# Redesigning a minibinder against a GATA-type domain-containing protein

The target is a GATA-type domain-containing protein from a Chloroflexota bacterium.

Target sequence: MAFDRPSHVCPVCGYPDLRQPPWRGDSGSFEICSSCGTHFGYEDAAGGDVLARPARYLVLREKWKAAGYPWFSPSRRPPSGWDPIRQLRRITERNRSDED

Starting binder sequence: NPPSSEELDEELAENLAQSIEEFEAHAENPELIRRYGRKAFIMIGLAYKKLQKNPRLAAKMRDRFEEAKALFERLFQ

Backbone model:
């Protein structure tokens, strides 16, 4: 990551190491977030309505939180010291500064 | 620089391989496969269909896809 390619942050749960941006225009990546399990291009497609995607991410986020913040992937281990609440705060606290 | 069409197809093939790996891993646990297995295979099918636009990469993924399909049919059919 640091020397070869950028990583991208999951807009649902804040996981920092997606390999591609979730979407390029109206084309989803088909990547699965290892943390929350979102399949970009399916669960966040909102019937093709790009403007509805942010609301869809909030719905997916609330479902993940209600399930107890599970680590989704059985084939990938969580990062050492993985803290899903701290992970999520990375993307929710960045937005808070505009509200204060 | 935006990625080339070939780079996008390679990303899709890589993500299809990820989806198959996740599906196979879920299949090892009855609670996981019941909850996620049908959705996982729907996404595998969609990615494989989209990959057909690149016959070379689709051919490279064909055996992996057919193995996943056989597993899905055994578990859900």
């Amino acid at each position: 990551m640091a020397f070869d390619r950028p990583s991208h942050v999951c807009p649902v749960c804040g996981y920092p190491d997606l390999r591609q941006p979730p979407w390029r225009g109206d084309s989803g990546s088909f990547e699965i977030c290892s943390s929350c399990g979102t399949h970009f291009g399916y669960e966040d497609a909102a019937g093709g309505d790009v403007l509805a995607r942010p609301a869809r991410y909030l719905v997916l986020r609330e479902k993940w939180k209600a399930a107890g913040y599970p680590w989704f992937s059985p084939s990938r281990r969580p990062p050492s010291g993985w803290d899903p609440i701290r992970q999520l705060r990375r993307i929710t606290e960045r937005n808070r500064s505009d509200e204060d | 620089n935006p990625p080339s069409s070939e780079e996008l197809d390679e990303e899709l093939a890589e993500n299809l391989a990820q989806s198959i790996e996740e599906f196979e891993a879920h299949a090892e646990n009855p609670e996981l496969i019941r909850r996620y297995g049908r959705k996982a295979f729907i996404m595998i099918g969609l990615a494989y269909k989209k990959l057909q636009k690149n016959p070379r990469l689709a051919a490279k993924m064909r055996d992996r896809f057919e193995e996943a399909k056989a597993l899905f049919e055994r578990l859900f059919q």

All structures and binding changes here are computed predictions, with no measurement to confirm them.

Step 1. A25I, in the binder's first helix, ranks lower than the starting design, which remains the baseline. Ala25 rests against target Pro74 and Ser75, and isoleucine touches the same residues. Binder Glu22 gains contact with Pro74, but binder Leu32 loses it, and binder Gln18 loses its hydrogen bond to the backbone of target Ile32. The branched side chain may be too bulky to sit so close to this target loop.

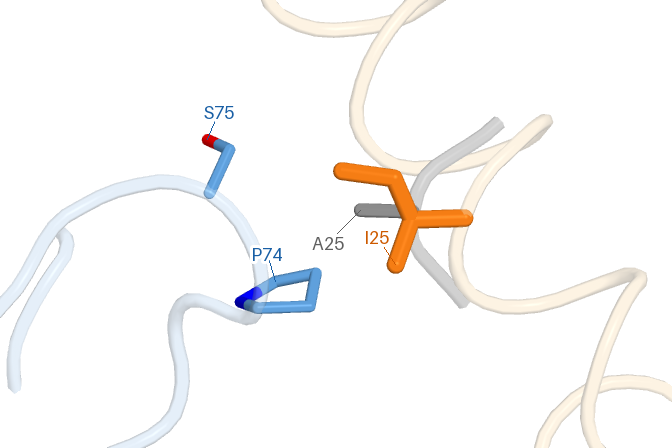
A25I beside target Pro74 and Ser75, with the old side chain in gray, the new one in orange and target residues in blue. Here and below, any dashes link polar atoms that lie close in one sampled model; some don't hold up in repeat predictions, and the text doesn't count them.

Step 2. H26I, one position along, also ranks lower. His26 lies against target Phe72 and Pro74, while isoleucine only grazes them. A flat ring probably fits against these cyclic side chains better than a branched one does.

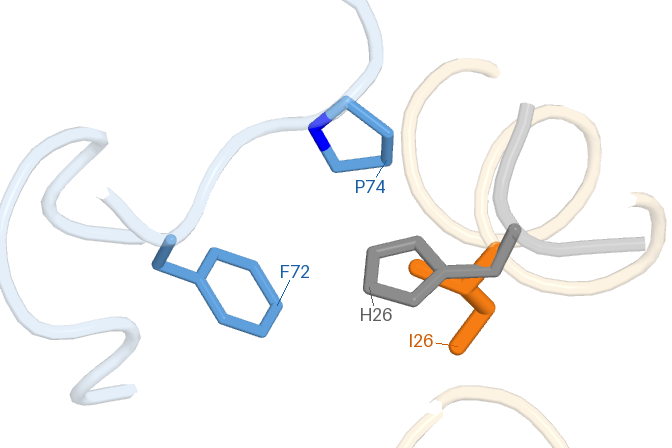
H26I with target Phe72 and Pro74.

Step 3. With E11W, earlier in the first helix, the design ranks far lower. Glu11 touches target Gln20 and forms a salt bridge with target Arg24. Tryptophan hydrogen-bonds to Gln20 and spreads along that loop as far as Ser29, but the binder shifts, and its Glu14 and Asn15 lose their polar links to target Arg19. Accommodating the large ring seems to cost more than the added contact returns.

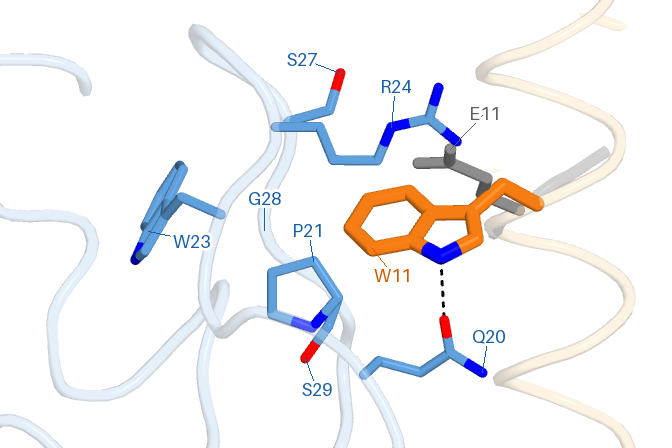
E11W with target Gln20, Pro21, Trp23, Arg24, Ser27, Gly28 and Ser29, with the old binder overlaid on the new pose.

Step 4. E21R reverses a charge on the first helix and ranks lower. Glu21 leans on target Ser75 and pairs with target Arg76. Arginine loses that salt bridge and hardly reaches Ser75, and binder Leu46 also parts from target Phe30. A positive charge beside Arg76 is plausibly unwelcome.

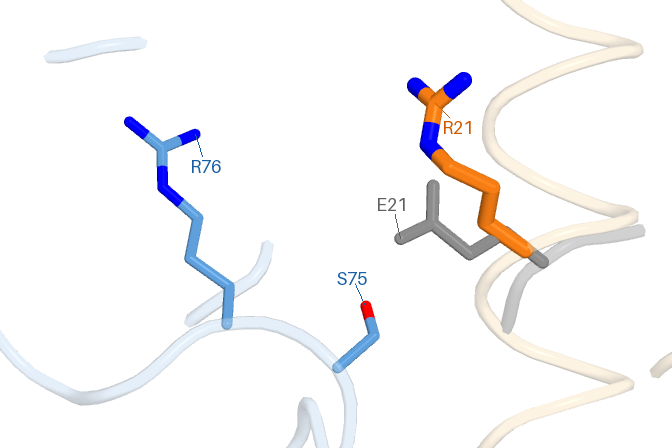
E21R with target Ser75 and Arg76.

Step 5. The first-helix substitution L12F ranks far lower. Both leucine and phenylalanine touch target Phe30, and the only contact lost is between binder Leu32 and target Pro74. The rigid ring may fit poorly, but the contacts do not explain so large a drop.

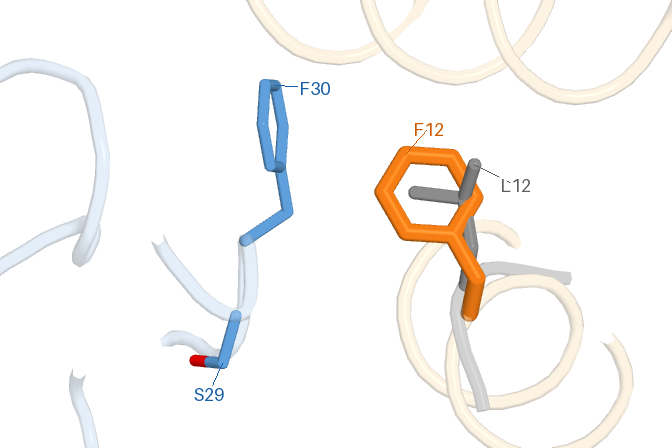
L12F with target Ser29 and Phe30.

Step 6. E22Y, also in the first helix, ranks far below the baseline. Glu22 sits against target Ile32 and Ser73 and hydrogen-bonds to Ser73 and Ser75. The tyrosine variant cannot be placed reliably on the target, so its contacts are unknown. A carboxylate can accept hydrogen bonds from both serines at once, a job that a bulky phenol probably cannot take over.

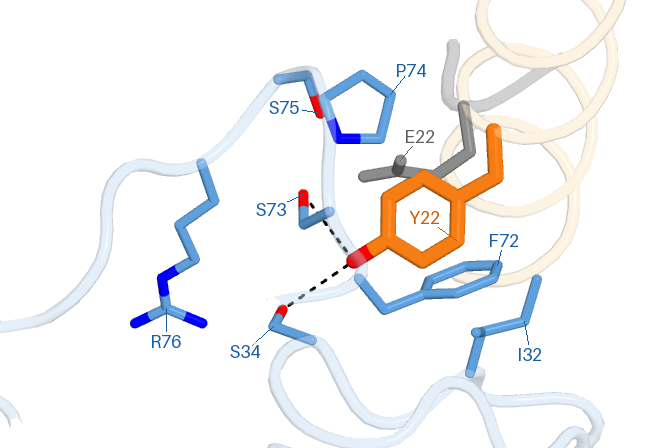
E22Y with target Ile32, Ser34 and the loop from Phe72 to Arg76.

Step 7. S19I leaves the ranking about level and is not kept. Ser19, on the first helix, only brushes target Phe30 and Ile32, whereas isoleucine settles against Ile32. An added hydrophobic contact does not always improve predicted binding.

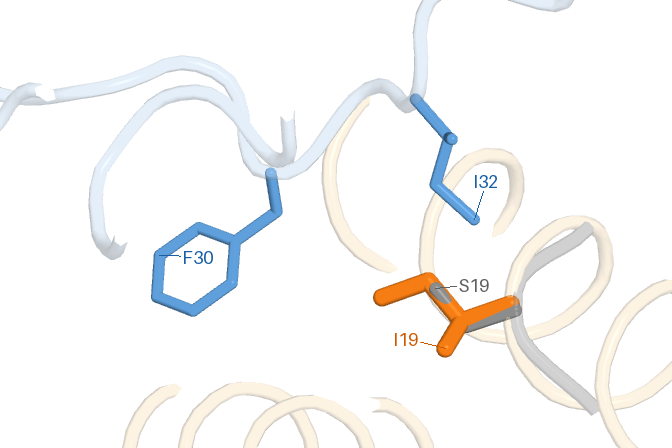
S19I with target Phe30 and Ile32.

Step 8. Back at position 21, E21A ranks lower. Alanine gives up the salt bridge to target Arg76 and most of the contact with Ser75, and binder Leu32 comes away from target Pro74. Since alanine is neutral, charge repulsion cannot be the whole story at this position.

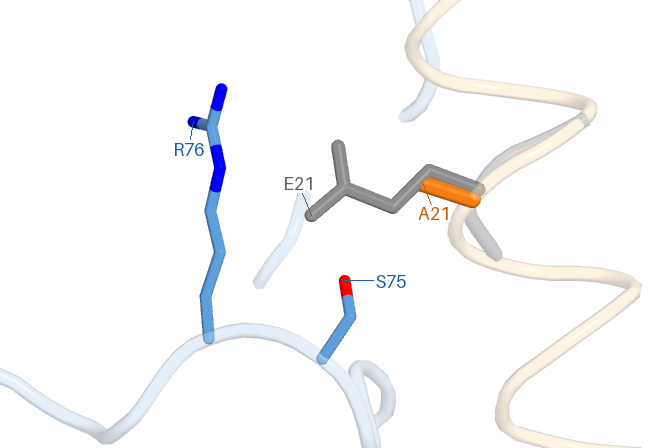
E21A with target Ser75 and Arg76.

Step 9. E21H ranks lower as well. Histidine preserves the contact with target Ser75 but forms no salt bridge to Arg76. Arginine, alanine and histidine share that loss, which suggests that the negative charge is what makes Glu21 useful in this baseline.

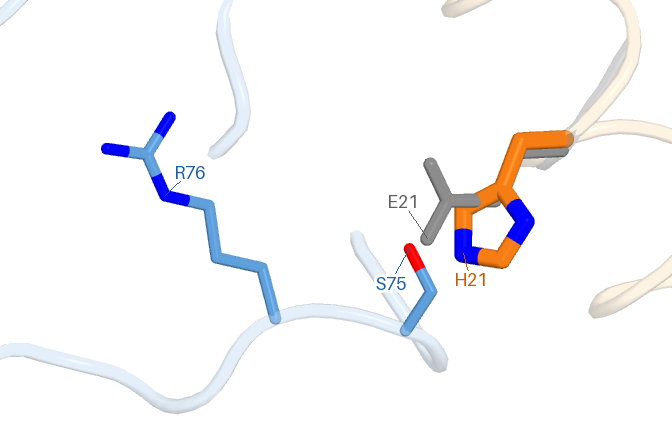
E21H with target Ser75 and Arg76.

Step 10. A40I, in the second helix, ranks higher and becomes the new baseline. Ala40 scarcely reaches His39, on a target strand, while isoleucine presses against it. The larger hydrophobic side chain probably fills spare room there, enough to outweigh a lost contact between binder Leu46 and target Phe30.

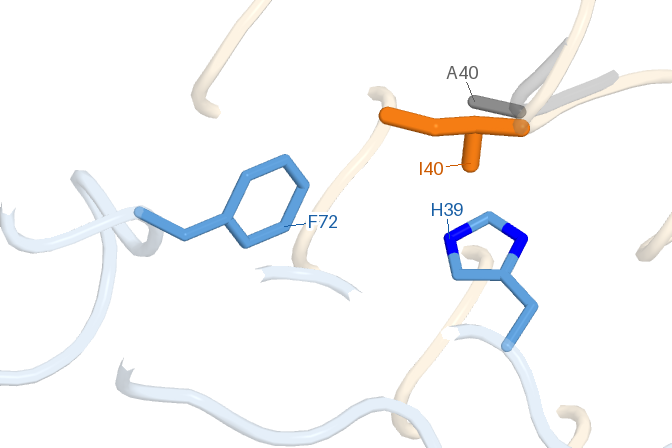
A40I with target His39 and Phe72.

Step 11. Q18A, in the first helix, ranks lower than the new baseline. Gln18 hydrogen-bonds to target Arg19 and to the backbone of target Ile32, which it also lies against. Alanine retains only a faint touch on Arg19. Binder Glu14 also loses its salt bridge to Arg19, and binder Glu21 its contact with target Ser75, so the glutamine may steady a wider polar network.

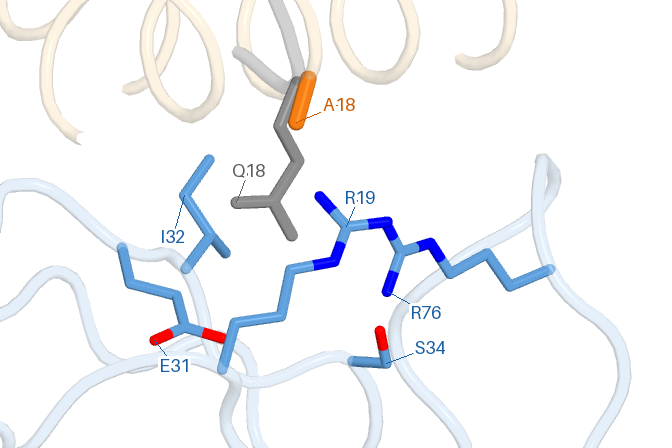
Q18A with target Arg19, Glu31, Ile32, Ser34 and Arg76.

Step 12. A47N, in the second helix, ranks about the same, and the baseline stands. Asparagine touches target Phe30 as alanine does, while binder Lys50 loses its hydrogen bond to target Ser27. The site appears to tolerate a small polar side chain, and that bond may matter little.

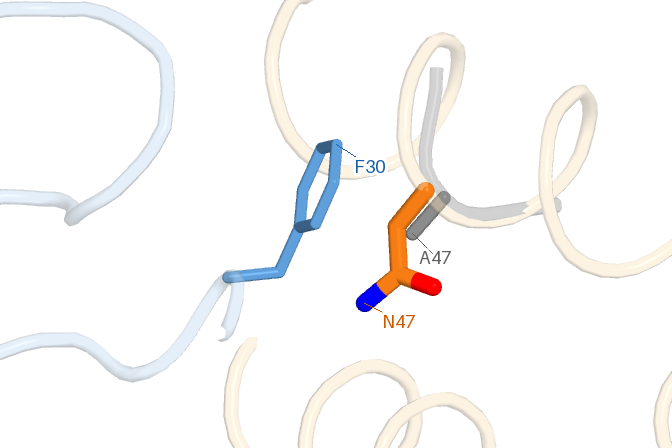
A47N with target Phe30.

Step 13. The ranking is essentially unchanged by E11Q, which is not carried forward. Glutamine stays against target Gln20 and replaces the salt bridge to target Arg24 with hydrogen bonds to both residues. Taken with E11W, this suggests that position 11 depends more on a slim, polar side chain than on charge.

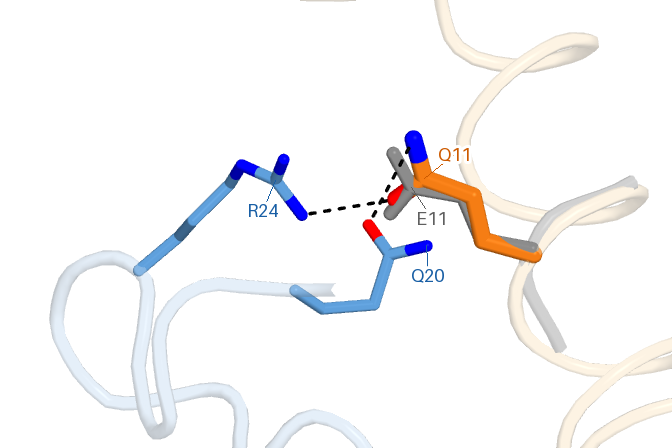
E11Q with target Gln20 and Arg24.

Step 14. M43F, in the second helix, ranks higher and joins A40I in the baseline. Met43 touches target Phe30, His39 and Tyr42. Phenylalanine keeps these and also reaches Glu31, Ile32 and Phe40 on the target's strands. Nearby, binder Lys39 now meets target His39, and binder Leu46 meets Phe30 and Tyr42. The ring seems to fill this largely aromatic patch more completely, although binder Glu22 loses contact with Ile32 and binder Lys50 loses its bond to target Ser27.

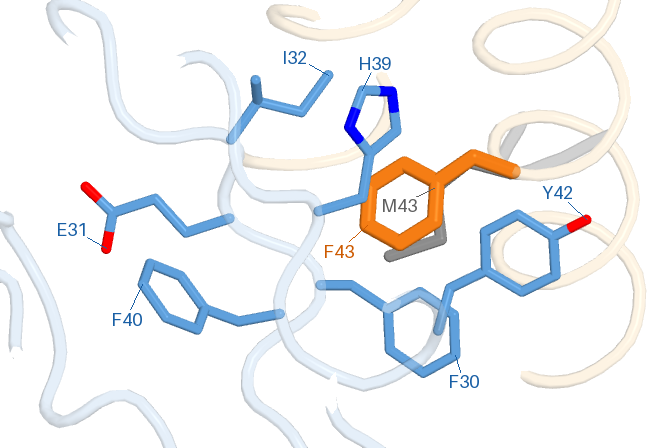
M43F with target Phe30, Glu31, Ile32, His39, Phe40 and Tyr42.

Step 15. L46Y, a helical turn further on, ranks far lower and is dropped. Tyrosine touches target Phe30 and Tyr42 just as leucine does. Binder Asn15 gains a hydrogen bond to target Gln20, and binder Ile40 reaches target Phe72, but binder Phe43 loses target Phe40 and binder Lys39 loses Tyr42. Another large ring may crowd the patch that Phe43 already fills.

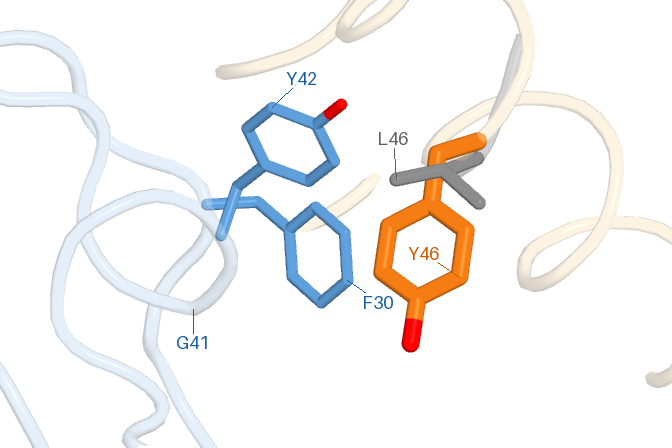
L46Y with target Phe30, Gly41 and Tyr42.

Step 16. L8I, near the start of the first helix, ranks level with the baseline and is not kept. Leu8 rests on target Arg24, whereas isoleucine makes no lasting contact with the target. That contact apparently contributes little.

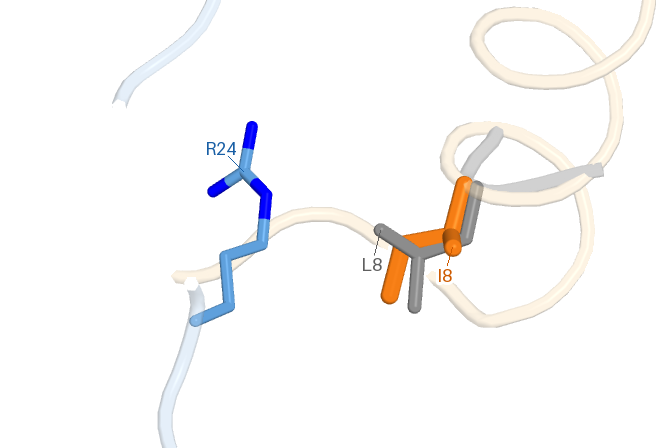
L8I with target Arg24.

The best design is A40I+M43F, which ranks far higher than the start and has a confidently predicted interface.

Final binder sequence: NPPSSEELDEELAENLAQSIEEFEAHAENPELIRRYGRKIFIFIGLAYKKLQKNPRLAAKMRDRFEEAKALFERLFQ

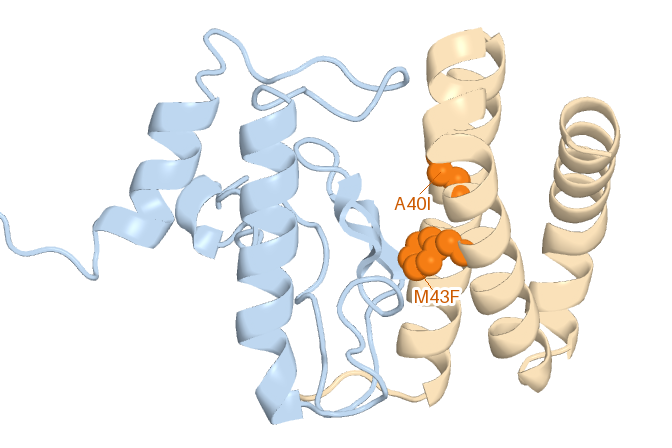
The final complex, with the target in pale blue, the binder in pale orange and the A40I+M43F side chains as orange spheres.

The predictions favor a binder that fills the target surface around Phe30, Ile32, His39, Phe40 and Tyr42 with hydrophobic side chains of well-matched size. On the binder, that means phenylalanine at 43, leucines at 12 and 46, and isoleucine at 40, although Ile40 is no longer a clear contact in the final model. Against the target loop from Phe72 to Ser75, they favor the binder's small Ala25, the ring of His26 and the hydrogen-bonding carboxylate of Glu22.

Near the target's arginines, the predictions prefer polar side chains. Either glutamate or glutamine serves at binder position 11, facing target Arg24. Binder Gln18 is worth keeping, and bonds to target Arg19 and Arg76 in the final model. Glutamate is the best residue tried at 21, though its salt bridge is absent from that model. The substitutions to avoid are those that strip away these polar groups, isoleucine at 25 or 26, and above all large aromatic rings at 11, 12, 22 or 46.